# Nanobody substitutions against phosphoenolpyruvate guanylyltransferase

Target, phosphoenolpyruvate guanylyltransferase from Actinomycetota: MEVVAAVPVRQAISPKSRLAAVLSPRTRRLLSLEMAARVVGAIEEAGARPLVLAADRVVMEWACEKGWEGIRDRAPSLNAAAAGAVAEATRRKAGWMIVHADLPLLTPADLRGSMAAVGSGNWVLAPSSDGGTPLIGGSGDPHFGFAYGEGSFHRHLARLRRRSPRVVFRPGLALDLDRPSDLAAALSHPRGRWLADWVSEVDKTQCAGVEKSKLP

Starting nanobody binder, numbered sequentially rather than by an antibody scheme: QVQLQESGGGLVQAGGSLRLSCAASGNIFSTFDVGWYRQAPGKEREFVAGITSRGSTKYADSVKGRFTISRDNAKNTVYLQMNSLKPEDTAVYYCAVLVISDWDDLSGVDYWGQGTQVTVSS

A model of the two together, with the target as the first chain:
């Protein structure tokens, strides 16, 4: 069974705001899109079909310029966005995964087991270190009730107990980038070295960055 | 923070050539679009040439046929080859990063380089 992997890109809802003490608004925006691109790239290389859930027009146009499929996500919450992605996958008679965009350590290998399990009709989910659900997938039940938010892994696991879900533990699924401590953890990991150029200590300026000083 | 580093500017006689480089940290140019802009004394900053993350190019009419934009993703660098230079090309040249290629909307530029001076003497 083909697998559609939806990636919600939701800048207006969530926040790298906890990184504001160490990253400028422009850096946070570009970094969020860079992580999303790396997640989508890992999905493609793993052999699933990526679907960008674009929170605004700029993200939608960016995904199209990259050659990725996107749909405009006007949903009021991540739960509603995920339900919409499942409905789209169901229309295509495909299995589905919902994969977070802010996984700086993700590789294609981290996705292949989950993708194979979903393609075989199984349910899967993965915990992050802070108790979230960076990956959840399934098929055949378009009305599954998503429960994103703090502690969501255990809520999703409880809702799936009658389906004998596969719980997946992978390095690239364990760490969301949300807080300065997550950034420090990612920078200390070999897979996170790419972040070093994004997070230099001199990037503490007050959003009065090079653009403002360069414009007349 | 992400930084853009322009190089290759200088003084050249009319009819000469220069090659500008814009290097960025990380893999930013494979993900985002890159433009070259210029600003002459007393004038507004204007679009010169752009290349999208997928390789499509666009040129301002005043430089078409003389300037060529290209990229080297392995070096995370974008180049502007400037041939048949004229005194009117004298300006500070800026590298810029954009999420989408709306080249004429300067408010849409996400990140500017520091600029490199190009001076074309007659």
């Amino acid at each position: 069974m083909e697998v559609v992997a939806a990636v919600p890109v939701r800048q207006a809802i969530s926040p790298k705001s906890r990184l504001a003490a160490v990253l400028s608004p422009r850096t946070r925006r570009l970094l969020s899109l860079e992580m999303a691109a790396r997640v989508v790239g890992a999905i493609e290389e793993a052999g699933a079909r990526p679907l960008v859930l674009a929170a605004d027009r700029v993200v939608m146009e960016w995904a199209c310029e990259k050659g990725w499929e996107g749909i405009r996500d006007r949903a009021p919450s991540l739960n509603a966005a995920a339900a919409g992605a499942v409905a789209e996958a169901t229309r295509r008679k495909a299995g589905w995964m919902i994969v977070h965009a802010d996984l700086p350590l993700l590789t294609p290998a981290d996705l292949r087991g989950s993708m194979a399990a979903v393609g075989s009709g199984n349910w899967v989910l993965a915990p992050s270190s802070d108790g979230g659900t960076p990956l959840i997938g399934g098929s055949g039940d378009p009305h599954f009730g998503f429960a994103y938010g703090e502690g969501s892994f255990h809520r999703h696991l409880a809702r799936l107990r009658r389906r004998s879900p596969r719980v997946v533990f992978r390095p690239g699924l364990a760490l969301d980038l949300d807080r300065p401590s997550d950034l420090a953890a990612a920078l200390s990991h070999p897979r996170g070295r790419w972040l070093a150029d994004w997070v230099s200590e001199v990037d503490k300026t007050q959003c009065a960055g090079v653009e403002k000083s360069k414009l007349p | 923070q992400v930084q853009l580093q322009e190089s290759g500017g200088g003084l050249v006689q009319a009819g000469g050539s220069l090659r500008l480089s814009c290097a960025a940290s990380g893999n930013i140019f494979s993900t985002f679009d890159v433009g070259w802009y210029r600003q002459a004394p007393g004038k507004e900053r204007e679009f010169v040439a752009g290349i999208t993350s997928r390789g499509s190019t666009k040129y301002a009419d005043s430089v078409k046929g003389r300037f060529t934009i290209s990229r080297d993703n392995a070096k995370n660098t974008v180049y502007l080859q400037m041939n048949s230079l004229k005194p009117e090309d004298t300006a500070v040249y800026y590298c810029a990063v954009l999420v989408i290629s709306d080249w004429d909307d300067l408010s849409g530029v996400d990140y500017w380089g520091q600029g490199t001076q190009v001076t074309v003497s007659s």

All structures and effects on binding here are computed, not measured, and reflect a structure prediction model's judgment of the interface.

## CDR3 and CDR2 against the target helices

Q: The binder's Val99, in CDR3, packs against target Leu33, Val58 and Trp62. What does V99L do to the starting design?

A: Predicted affinity falls sharply, so the starting design remains the current lead. The variant has no reliable pose, leaving no contacts to explain the result.

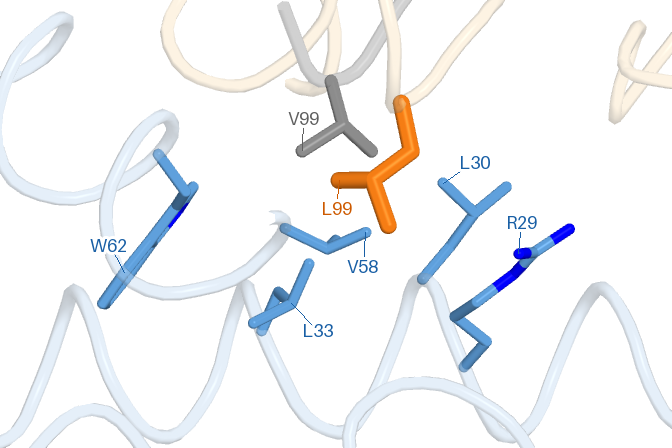
V99L, with the old side chain in gray, the new one in orange, and target Arg29, Leu30, Leu33, Val58 and Trp62 in blue. In every panel, a dashed line is a polar contact in that particular model; the text follows the consensus of the predictions, so the two can differ.

Q: In CDR2, Arg54 lies against target Glu65 and Lys66 and hydrogen-bonds to the Lys66 backbone. How does R54Q fare?

A: The modelled interface deteriorates greatly, and the binder cannot be placed with confidence. Glutamine may miss arginine's reach, or its positive charge beside Glu65.

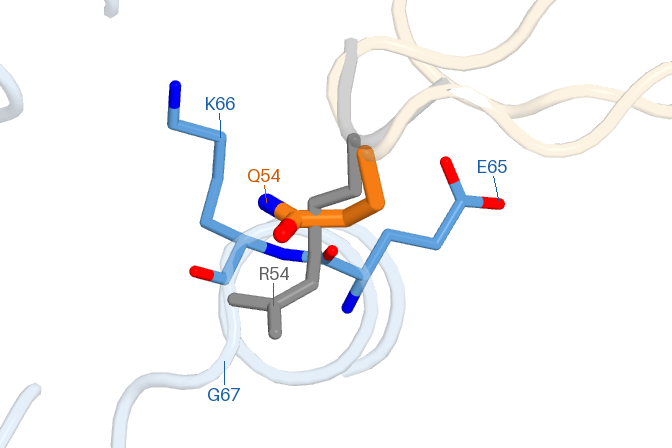
R54Q overlaid on the earlier pose, with target Glu65, Lys66 and Gly67.

Q: Asp110 in CDR3 forms a salt bridge with target Arg29, makes a backbone hydrogen bond to Arg26 and touches Leu30. What follows from D110E?

A: Predicted affinity rises, and this variant becomes the current lead. Glu110 makes the same contacts, so they do not explain the gain, though a longer acidic side chain may reach Arg29 more comfortably.

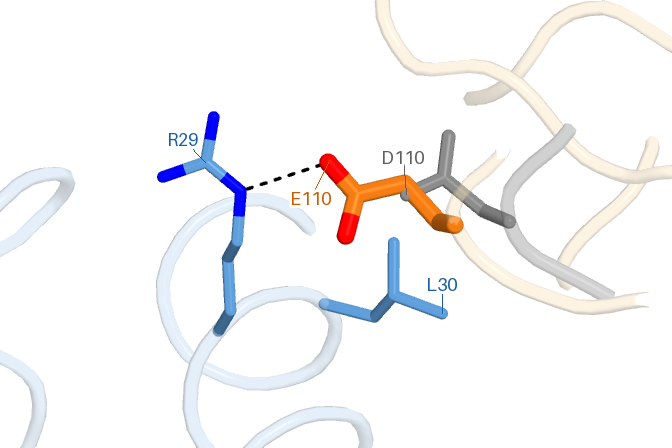
D110E beside target Arg29 and Leu30.

## The edges of the interface

Q: Asn27 in CDR1 only grazes target Glu34 and Arg38. What happens with N27D?

A: Predicted affinity is far lower than the current lead's, and no dependable pose emerges. Repulsion from Glu34 may outweigh any attraction to Arg38.

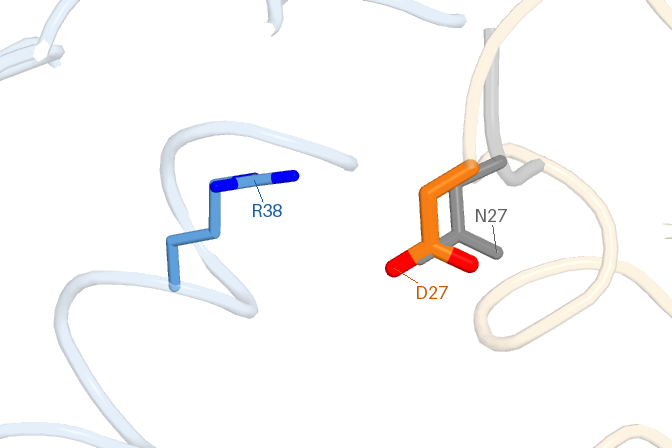
N27D overlaid on the earlier pose, near target Arg38.

Q: Ser53 in CDR2 makes faint contact with target Lys66. What is the effect of S53E?

A: Predicted affinity falls steeply, and the pose becomes uncertain. Although lysine could pair with glutamate, target Glu65 is also nearby and may repel it.

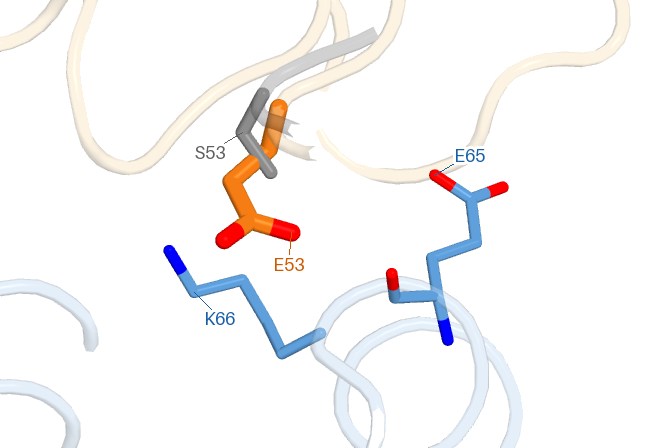
S53E overlaid on the earlier pose, with target Glu65 and Lys66.

Q: Tyr111 in CDR3 just brushes target Arg26. How does Y111A compare with the current lead?

A: The modelled interface improves, and Y111A joins D110E in the current lead. Ala111 packs against target Arg26, while the binder's Val2 gains a backbone hydrogen bond to that arginine and contact with target Thr27. Removing a bulky, little-used ring probably lets the binder settle closer.

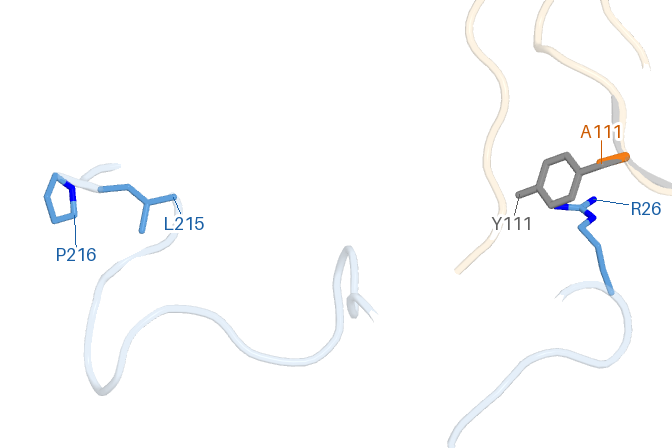
Y111A with target Arg26, Leu215 and Pro216.

Q: Ser101 in CDR3 hydrogen-bonds to target Glu65 through both backbone and side chain. What does S101N do?

A: Predicted affinity is lower, so serine stays. Asn101 keeps the backbone bond but loses the side-chain one, suggesting that serine's short hydroxyl group is better placed for this carboxylate.

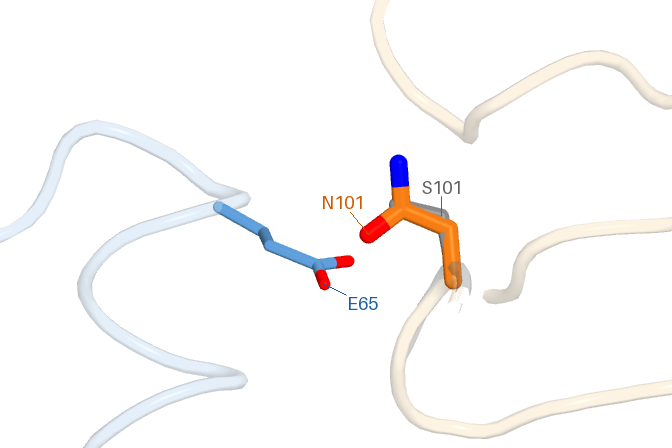
S101N beside target Glu65, with the old binder overlaid on the new pose.

Q: In the current lead, Gly26 of CDR1 lightly touches target Asp197 and Trp198. What comes of G26R?

A: The modelled interface deteriorates badly. The new arginine rests on Asp197, but the binder's Gln1 loses its hydrogen bond to the target Val22 backbone and its packing on Leu23. Binder Val2 also loses its bond to target Arg26. The added bulk seems to dislodge the binder's N-terminus.

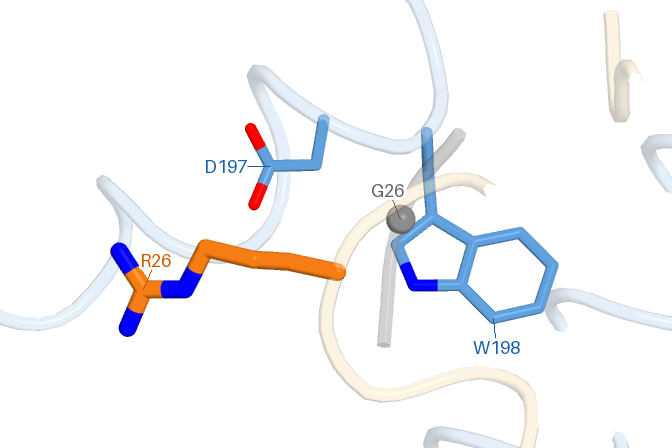
G26R with target Asp197 and Trp198.

## Around target Trp62 and Glu65

Q: The binder's Val99 still sits against target Leu33, Val58 and Trp62. What does V99L do in a design carrying D110E and Y111A?

A: In this trial predicted affinity is higher, and V99L enters the current lead. Leu99 keeps valine's partners, while binder Phe32 gains packing on target Trp62 and binder Gln1 on target Thr27. The same substitution fared very poorly in the starting design, so its value depends on the background. The intervening substitutions may have shifted the pose to suit leucine, though neither can be singled out.

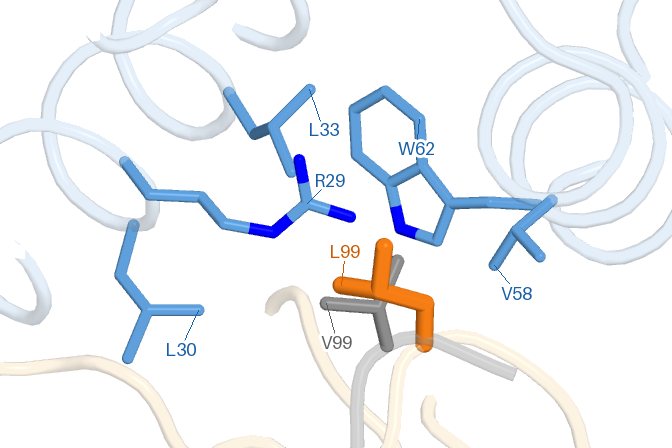
V99L among target Arg29, Leu30, Leu33, Val58 and Trp62.

Q: Thr31 in CDR1 hydrogen-bonds to target Glu34 and meets Trp62 through packing and a backbone hydrogen bond. How does T31D fare?

A: Predicted affinity falls a long way, with no trustworthy pose. Aspartate probably replaces a hydrogen-bond donor with a charge that Glu34 repels.

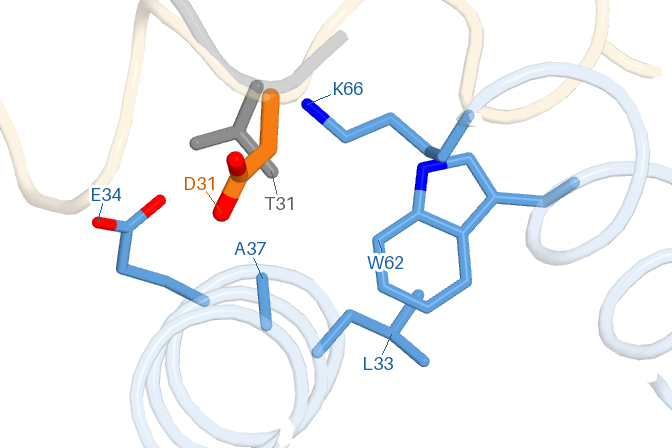
T31D overlaid on the earlier pose, with target Leu33, Glu34, Ala37, Trp62 and Lys66.

Q: Asp33 in CDR1 lies close to target Glu65, which is also negative. What results from D33Y?

A: Predicted affinity is much lower. Tyr33 does hydrogen-bond to Glu65, but binder Ser30 loses its backbone bond to target Lys66, and binder Thr31 loses its backbone bond and packing with target Trp62. Fitting the ring apparently disturbs CDR1, costing more than relieving the repulsion saves.

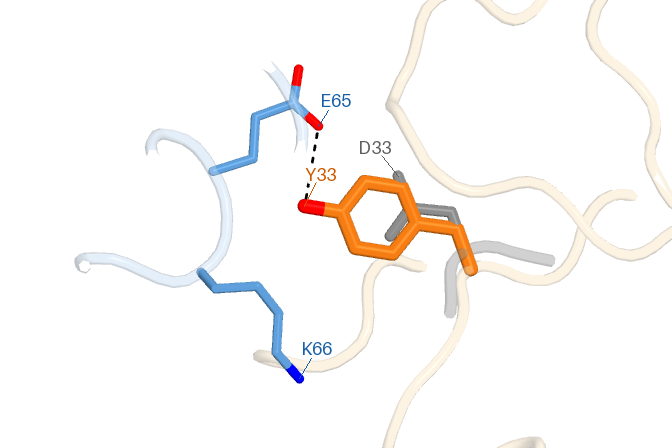
D33Y near target Glu65 and Lys66.

Q: The binder's Leu99 contacts target Leu33, Val58 and Trp62. What does L99Y do?

A: The modelled interface deteriorates severely, and the binder's placement is unclear. A site that takes valine, or leucine in a suitable background, may be too tight or too nonpolar for tyrosine.

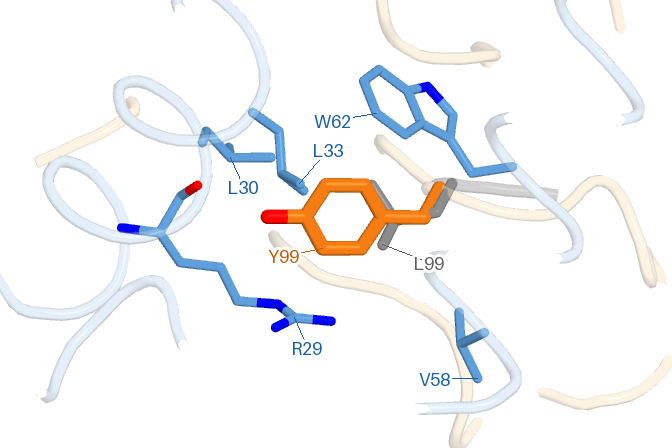
L99Y overlaid on the earlier pose, with target Arg29, Leu30, Leu33, Val58 and Trp62.

## CDR1 near target Trp198

Q: The binder's Gly26 now shares a backbone-to-backbone hydrogen bond with target Asp197. What happens with G26L?

A: Predicted affinity falls markedly. Leu26 packs against target Trp198 in place of that bond. Binder Val2 loses contact with target Thr27 and Trp198, and binder Phe32 with target Trp62. As with arginine, a large side chain here appears to displace useful contacts.

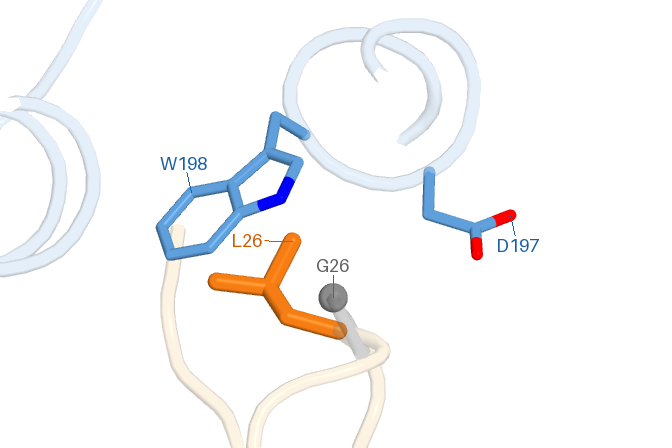
G26L beside target Asp197 and Trp198.

Q: Ile28 in CDR1 rests on target Trp198. How does I28L compare?

A: Predicted affinity is far lower, and no convincing pose is found. Because the two residues match in size and are both hydrophobic, isoleucine's branching probably matters, either for packing or for loop shape.

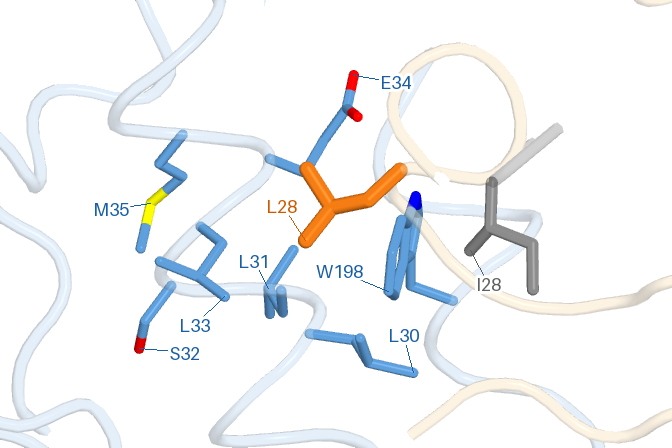
I28L overlaid on the earlier pose, with target Leu30 through Met35 and Trp198.

Q: Phe32 in CDR1 nestles against target Leu30, Leu33 and Trp62. What is the effect of F32I?

A: The modelled interface deteriorates sharply, leaving the pose unresolved. Isoleucine is also hydrophobic but likely cannot span this patch as the flat aromatic ring does.

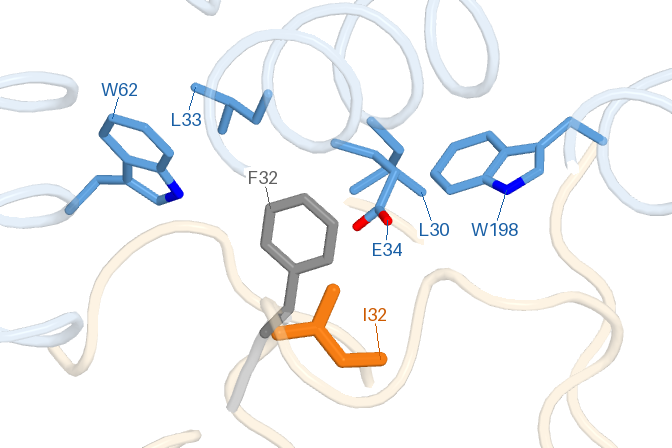
F32I overlaid on the earlier pose, with target Leu30, Leu33, Glu34, Trp62 and Trp198.

Q: The binder's Gly26 retains its backbone bond to target Asp197 in the current lead. What does G26A do?

A: Predicted affinity is about unchanged, and the current lead keeps glycine. Ala26 trades the bond for packing on target Asp197 and Trp198. There seems to be room for a methyl group, though not for leucine or arginine.

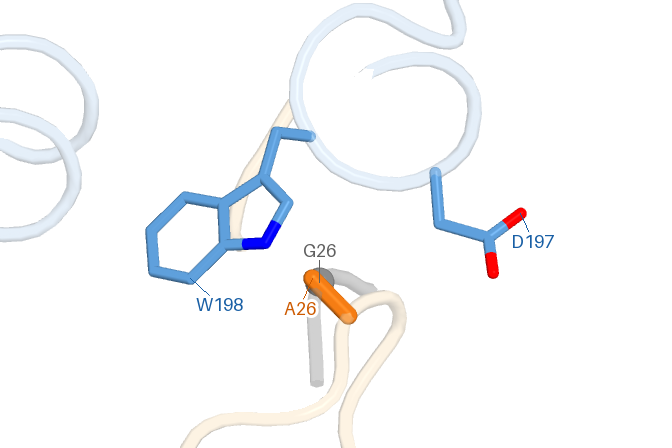
G26A with target Asp197 and Trp198.

## The whole interface

The best design carries V99L, D110E and Y111A. Its interface is confidently modelled, and its predicted affinity is far higher than the starting design's.

Final sequence: QVQLQESGGGLVQAGGSLRLSCAASGNIFSTFDVGWYRQAPGKEREFVAGITSRGSTKYADSVKGRFTISRDNAKNTVYLQMNSLKPEDTAVYYCAVLLISDWDDLSGVEAWGQGTQVTVSS

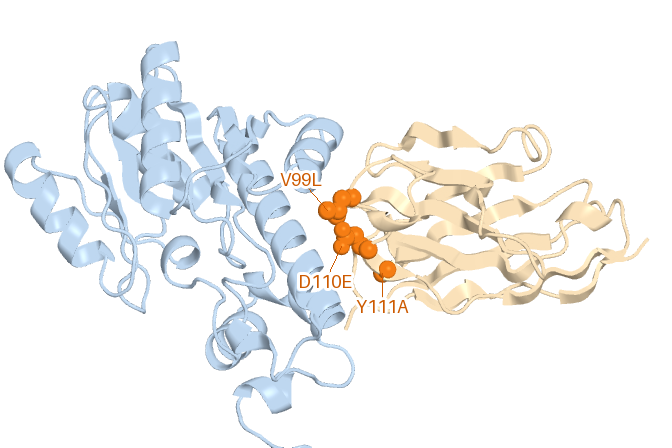
The final complex, with the target in pale blue, the binder in pale orange, and the side chains changed by V99L, D110E and Y111A as orange spheres.

The predictions favor closely fitted hydrophobic side chains on the target's Leu30, Leu33, Val58 and Trp62: phenylalanine at binder position 32 and an aliphatic residue at 99, with leucine preferred once Glu110 and Ala111 are present. Target Trp198 is covered by binder Val2 and Ile28, and leucine is a poor replacement for the latter.

Around this core, they favor binder Glu110 facing target Arg29, Arg54 against target Lys66, and the small hydroxyl donors Thr31 and Ser101 facing target Glu34 and Glu65, respectively. Small residues suit binder positions 26 (glycine or alanine) and 111 (alanine), apparently because they let the framework's Gln1 and Val2 lie against the target.

The predictions disfavor new negative charges at binder positions 27, 31 and 53, large side chains at 26, and tyrosine at 33 or 99. They also weigh against gaining a local contact at the expense of the packing and hydrogen bonds around it.